Editing a minibinder against a Leptospira Hpt domain-containing protein

We start with a minibinder of 77 residues, folded into three helices. It lays the first two against a largely helical face of its target, an Hpt domain-containing protein from Leptospira. Every structure and binding effect here is computed, and none has been measured.

The target sequence, which may be one domain of the protein: MILDWSRLNGLKQGDEEEDRLWLEDMIRSLRKNMNVRLDNIKSFAAQRKSEELRAELHQTKGVAANFGLAALQAKVTEAEAKLKQGDLATCLTLCEDLPVIWEKTKTELETKFPE

The starting binder: MLSLEERIQILLKQLKRMMKYLRRNGGGDEELKDQVYNVYYKVIALKNSDDDDDEEFIDKYFNEVQILLEAVKRRRR

A model of the two together, with the target as the first chain:
Amino acid sequence: MILDWSRLNGLKQGDEEEDRLWLEDMIRSLRKNMNVRLDNIKSFAAQRKSEELRAELHQTKGVAANFGLAALQAKVTEAEAKLKQGDLATCLTLCEDLPVIWEKTKTELETKFPE
Amino acid sequence: MLSLEERIQILLKQLKRMMKYLRRNGGGDEELKDQVYNVYYKVIALKNSDDDDDEEFIDKYFNEVQILLEAVKRRRR
């Protein structure tokens, strides 16, 4: 599963038009937010900044979980867990997969939320 | 007194209200809208995360939300 649509649509928490428009704005903003986070992860990984990397992975996990980005959530969860265990090398290898997973996630998002 | 989850919900509710207000009334204020969205993403990242560090983050985000709330209030005048 790449995207859990039930979870994502559940963020709306209301049936007013303002709630629908709010969700549309949030999804547009999600693309921007996630691009920045993945750039940060790449930079911190390249610099071996473990503490900064862990913090960014943790936040990415939370965003992915709440927006139903299931494949991203699974990967960053595993990466953060390895880093917490002191296994930086495995964490870095797992992070290499994130860009392709995000591209697949964006493709699915576009089916209902065009850019 | 308030649980972490309750504090997160308070902040998300305040941020959503600010977003709705700015959509209705702040059509040209993209920088403030971006700031509110960015803090929303910081706060929602804590929801359901169940991490020891979440208490430190939530206190920091409370301060950020109050700064944003004051900025939004100034626009209403």
């Amino acid at each position: 599963m790449i995207l859990d649509w039930s979870r994502l649509n559940g963020l709306k928490q209301g049936d007013e038009e303002e709630d629908r428009l709010w969700l549309e704005d949030m999804i547009r903003s999600l693309r921007k937010n996630m691009n920045v986070r993945l750039d940060n992860i790449k930079s911190f990984a390249a610099q071996r900044k473990s503490e900064e990397l862990r913090a960014e992975l943790h936040q990415t996990k939370g965003v992915a979980a709440n927006f139903g980005l299931a494949a991203l959530q699974a990967k960053v969860t595993e990466a953060e867990a390895k880093l917490k265990q002191g296994d930086l090398a495995t964490c870095l290898t797992l992070c290499e997969d994130l860009p392709v997973i995000w591209e697949k996630t964006k493709t699915e998002l576009e089916t209902k939320f065009p850019e | 007194m308030l649980s972490l989850e309750e504090r997160i919900q308070i902040l998300l509710k305040q941020l959503k209200r600010m977003m709705k207000y700015l959509r209705r009334n702040g059509g040209g204020d993209e920088e403030l809208k971006d700031q509110v969205y960015n803090v929303y993403y910081k706060v929602i990242a804590l929801k359901n995360s169940d991490d020891d560090d979440d208490e430190e983050f939530i206190d920091k985000y409370f301060n950020e939300v109050q700064i944003l709330l004051e900025a939004v209030k100034r626009r209403r005048r």

The binder's first helix offers Lys16, Lys20, Arg23 and Arg24 to the target's acidic Glu18, Asp19 and Asp25. Its second helix sets Tyr40, Tyr41 and Ile44 on a hydrophobic patch formed by the target's Trp22, Met26, Leu30 and Phe67. The loop that follows reaches target Asn66 and His58. This design is our current lead, and each trial edits whichever design holds that place.

Trial 1 puts K16E and R24Y on the binder, and predicted binding goes down. Binder Lys16 had a salt bridge to target Asp19 and a hydrogen bond to the Lys12 backbone, whereas glutamate bonds to Gln13. Binder Tyr24 cannot replace arginine's bridge to target Glu18. Losing positive charge beside an acidic patch is a plausible cause, though we cannot separate the edits.

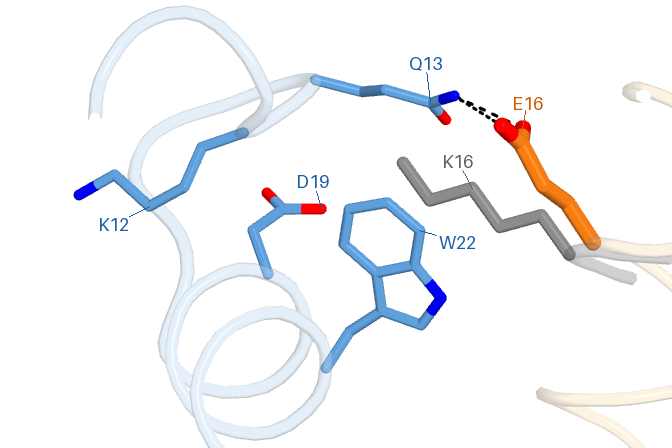
K16E, with the old side chain in gray, the new in orange, and target Lys12, Gln13, Asp19 and Trp22 in blue. Dashes in these pictures mark polar contacts in a single prediction; only those that persist from model to model count as bonds in the text.

Trial 2 pairs Y41W with N48Y, and in silico the affinity declines. Tryptophan covers the same patch as tyrosine, but trades hydrogen bonds to the target's Met26 and Leu30 backbone for one to Ser29. Binder Tyr48 gains a bond to target Arg7, while neighboring Lys47 loses its bond to target Asn66. These mixed changes offer no clear explanation.

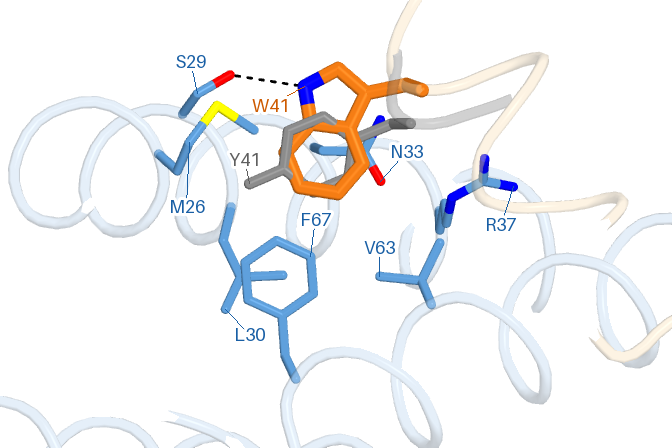
Y41W among target Met26, Ser29, Leu30 and Phe67.

Trial 3, R24E, is predicted to bind less strongly. The salt bridge to target Glu18 disappears, and binder Lys20 switches its own bridge from target Asp19 to Glu18. An acid facing an acid is the likely problem.

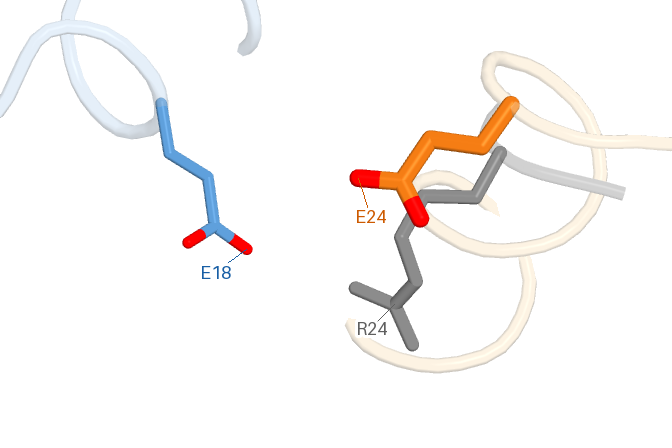
R24E beside target Glu18.

Trial 4 is Y40W, which in silico should leave affinity about where it is. The larger ring keeps target Trp22 and Met26 and reaches Leu11 and Phe67, but binder Ile44 loses its own contact with that phenylalanine. The gain and loss may cancel, and we keep tyrosine.

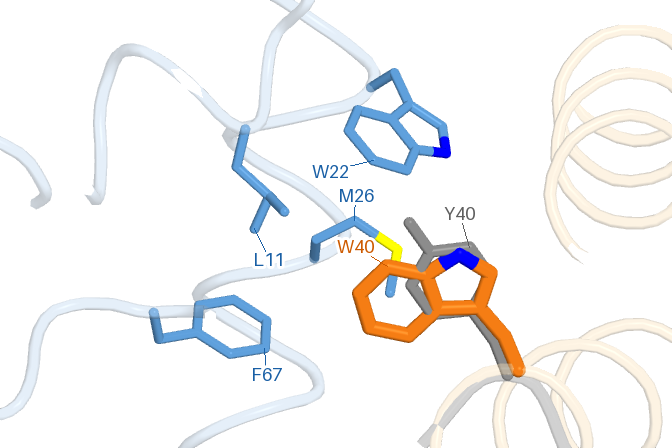
Y40W with target Leu11, Trp22, Met26 and Phe67.

Trial 5 brings K47R and D54G, and predicted binding is flat. Arginine only grazes target Asn66, where lysine made a backbone hydrogen bond, and glycine removes a side chain that hardly met target His58. These edge contacts seem dispensable.

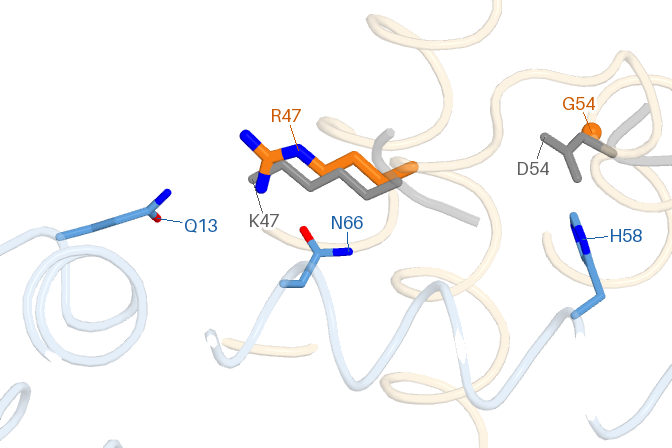
K47R and D54G near target His58 and Asn66.

In trial 6, with K16W, computed affinity falls below the current lead's. Tryptophan still rests on target Trp22 but gives up lysine's bonds to target Lys12 and Asp19, and several nearby contacts go too. Packing alone appears insufficient at this position.

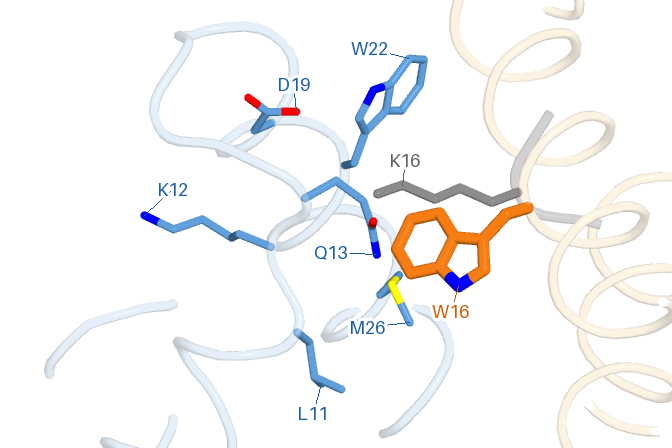
K16W with target Lys12, Asp19 and Trp22.

Trial 7, Y40L, is expected to bind far less strongly. Tyrosine lay against target Trp22 and Met26, and with leucine the binder cannot be placed reliably. We have no new contacts to read, but since tryptophan was tolerated, we can infer a preference for a broad aromatic ring.

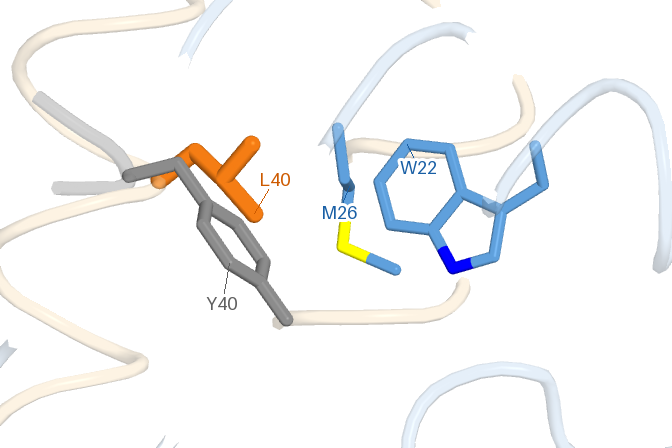
Y40L with target Trp22 and Met26.

Trial 8 combines Y41L and D53N, which in silico should make little difference to affinity. Leucine keeps most of tyrosine's packing without its hydrogen bonds, and asparagine drops a salt bridge to target Arg54. So binder position 41 seems able to do without a ring. Neither edit is carried forward from here.

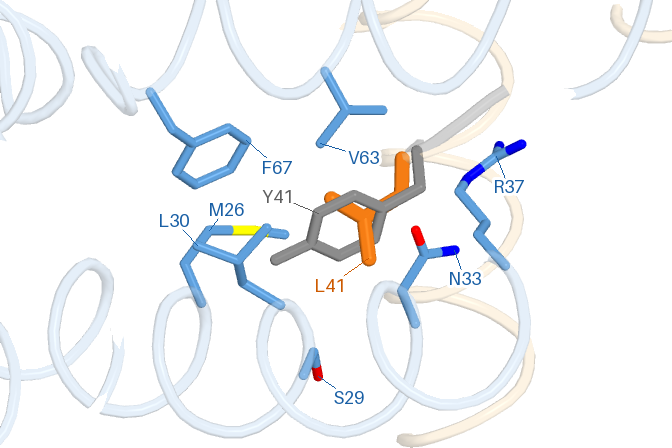
Y41L among target Met26, Leu30, Asn33 and Phe67.

Trial 9 places K16Y on the binder, and modelled binding holds level. Tyrosine touches target Trp22, as lysine did, and hydrogen-bonds to Asp19 and the Gln13 backbone. Set beside tryptophan, this suggests that polar bonds matter more here than the charge itself. Lysine stays.

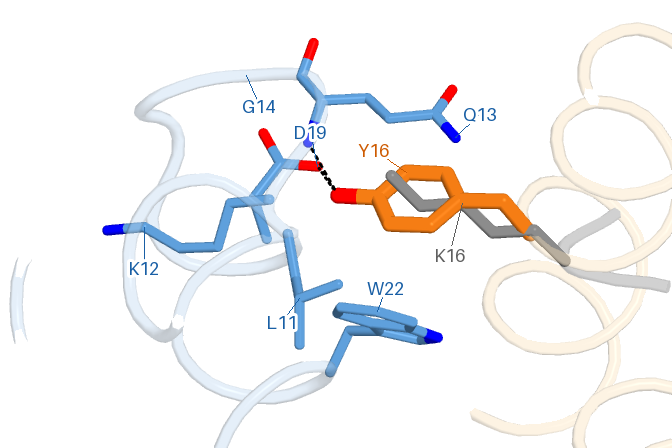
K16Y with target Lys12, Gln13, Asp19 and Trp22.

In trial 10, R24N with K47S, computed affinity is on par with the current lead. Asparagine replaces the salt bridge to target Glu18 with a hydrogen bond, and serine maintains a bond to target Asn66. Both partners remain engaged, which may be enough.

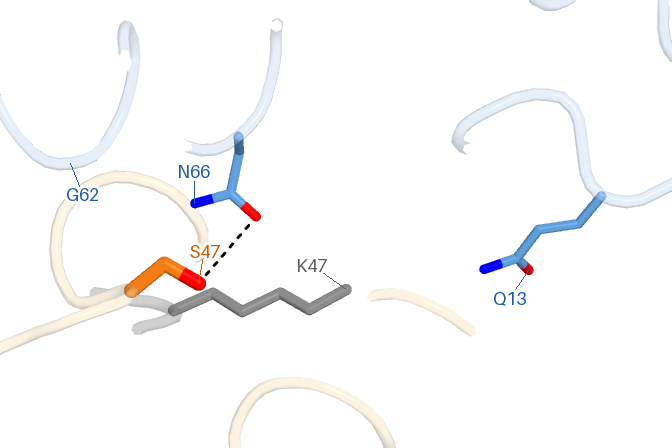
K47S near target Gly62 and Asn66.

Trial 11, Y37L with Y41N, is predicted to bind about as strongly as the current lead. Binder Leu37 loses tyrosine's hydrogen bond to target Asp25 but adds packing against Trp22. Binder Asn41 gives up the hydrophobic patch and bonds to target Ser29. One change may offset the other.

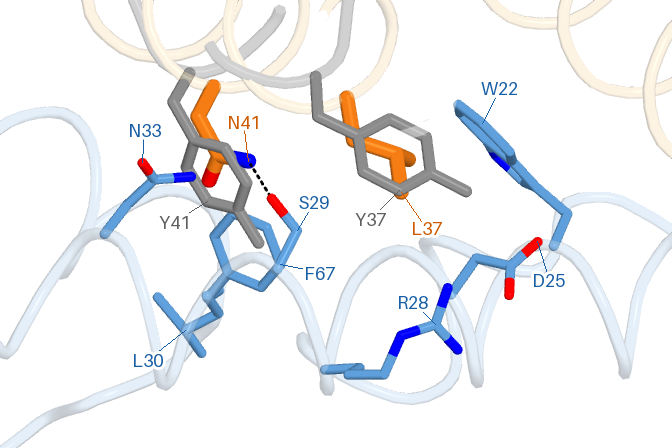
Y37L and Y41N with target Trp22, Asp25, Ser29 and Asn33.

Trial 12 is Y41K, which in silico should lower affinity sharply. No trustworthy bound arrangement emerges. Tyrosine sat against the target's Met26, Leu30, Val63 and Phe67, and burying a charge among those nonpolar side chains would probably be costly.

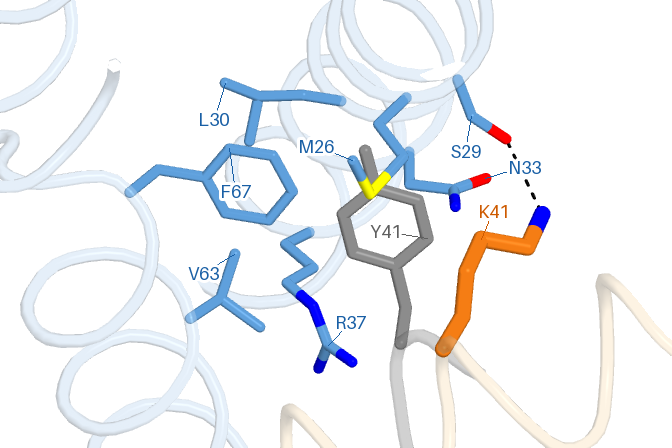
Y41K with target Met26, Leu30, Val63 and Phe67.

Trial 13 joins R24N and Y41N, and predicted binding drops. This time binder Asn24 finds no steady partner, Asn41 touches only target Phe67, and binder Lys16 and Lys20 lose their bridges to target Asp19. Each edit was tolerated in another pairing, so context seems to matter. The starting design is still the current lead.

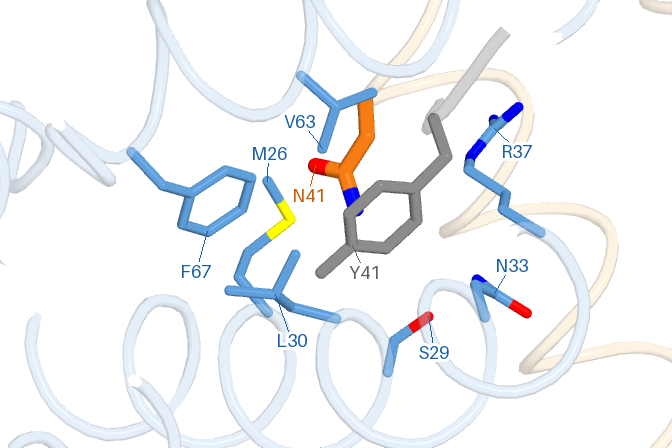
Y41N with target Met26, Ser29, Asn33 and Phe67.

In trial 14, Y37N with Y41L, computed affinity improves greatly. Binder Asn37 exchanges tyrosine's bond to target Asp25 for one to Ser29, and adds contact with Met26. Binder Leu41 nestles against target Met26, Ser29, Leu30, Asn33 and Phe67. Two smaller side chains, one helical turn apart, may let the helix seat better. Leucine brought no gain alongside D53N, which points to the asparagine or the combination, but Y37N is not tested alone. Both edits enter the current lead.

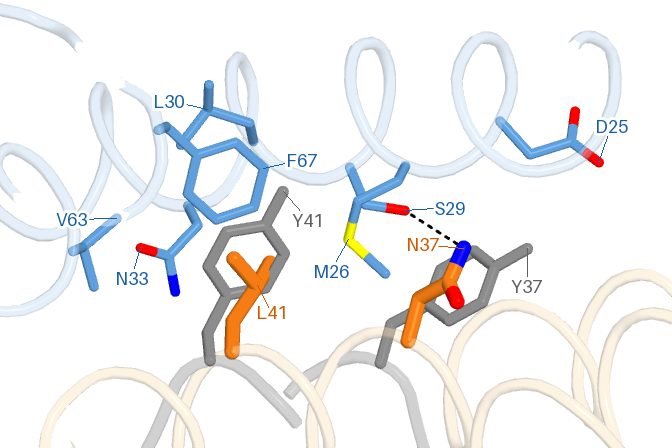
Y37N and Y41L with target Asp25, Met26, Ser29, Leu30 and Phe67.

Trial 15, A45R, is expected to bind more strongly. Alanine touched only target Gln59, while arginine extends to Gly62, although binder Ser49 loses its bond to target His58. No salt bridge appears, so the benefit may come from the long side chain covering more surface. Arg45 joins the current lead.

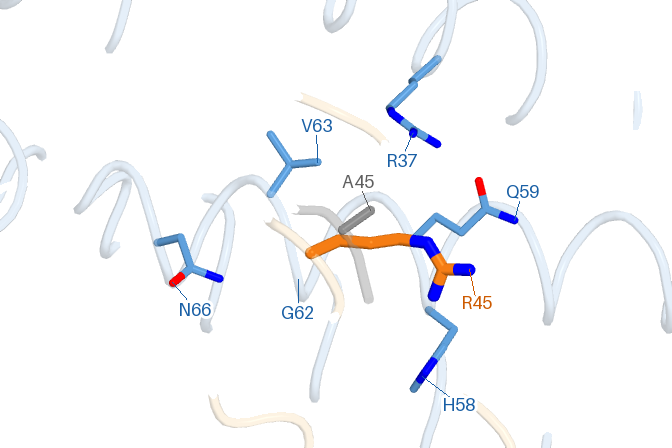
A45R near target His58, Gln59 and Gly62.

Trial 16 makes K16N and I44Q, which in silico should cut affinity severely. Binder Asn16 touches only target Gln13, losing lysine's polar bonds. Binder Gln44 leaves target Asn66 and Phe67 for Leu11. The whole binder shifts, and its Leu41 loses target Ser29 and Leu30. Two anchors seem to have loosened together, so we cannot blame just one.

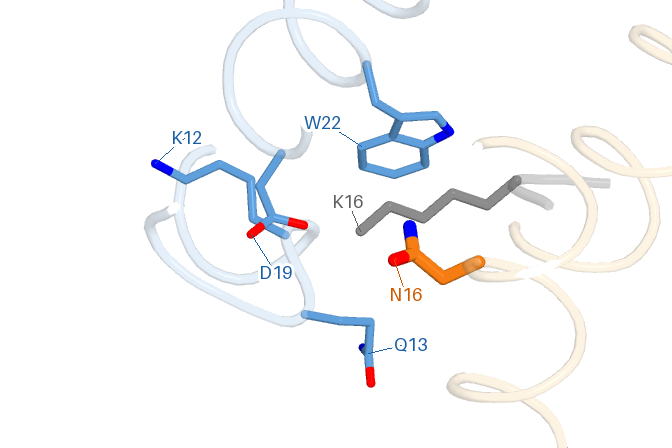
K16N with target Lys12, Gln13, Asp19 and Trp22.

Trial 17 puts R45Y and K47W on the binder, and modelled binding goes down. Tyrosine keeps arginine's contacts with target Gln59 and Gly62 and adds His58, while binder position 47 only brushes target Asn66 either way. The contacts do not explain the decline.

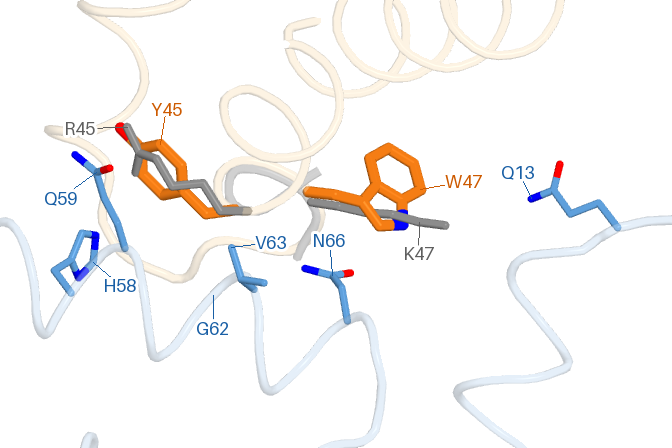
R45Y and K47W near target His58, Gln59, Gly62 and Asn66.

In trial 18, R24E with R45K, computed affinity falls far below the current lead's. The arginines met target Glu18, Gln59 and Gly62, but the variant's placement is too uncertain to show what replaces those contacts. R24E was unfavorable alone and probably contributes, while the share of R45K is unknown.

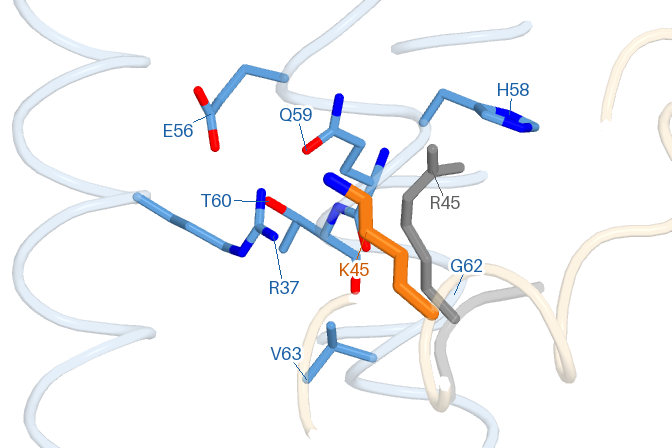
R45K, laid onto the earlier design's pose, near target His58, Gln59 and Gly62.

The best design overall therefore carries Y37N, Y41L and A45R. It is predicted to bind far better than the start, with a confidently modelled interface.

Its sequence: MLSLEERIQILLKQLKRMMKYLRRNGGGDEELKDQVNNVYLKVIRLKNSDDDDDEEFIDKYFNEVQILLEAVKRRRR

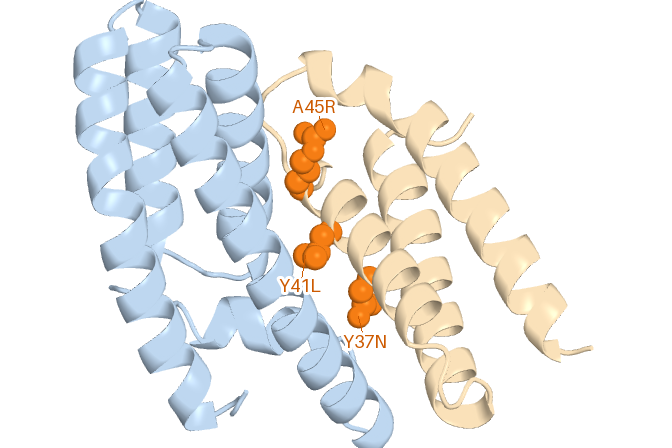
The final complex, with the target in pale blue, the binder in pale orange, and the side chains changed by Y37N, Y41L and A45R as orange spheres.

So what does this target want from a binder? On the second helix, the predictions favor an aromatic ring at 40 against target Trp22 and Met26, and a small polar asparagine at 37, bonded to target Ser29, together with a compact leucine at 41. They favor arginine at 45, reaching over target Gln59 and Gly62, and the best design retains its hydrophobic Ile44 against target Phe67.

On the first helix, they favor side chains at 16 and 24 that can bond to the target's Asp19 and Glu18, either positive ones or suitably placed neutral donors. The binder's loop position 47 looks more forgiving. The predictions argue against an acid at binder position 24, tryptophan at 16, leucine at 40 and lysine at 41, and against changing both 16 and 44 to neutral amides.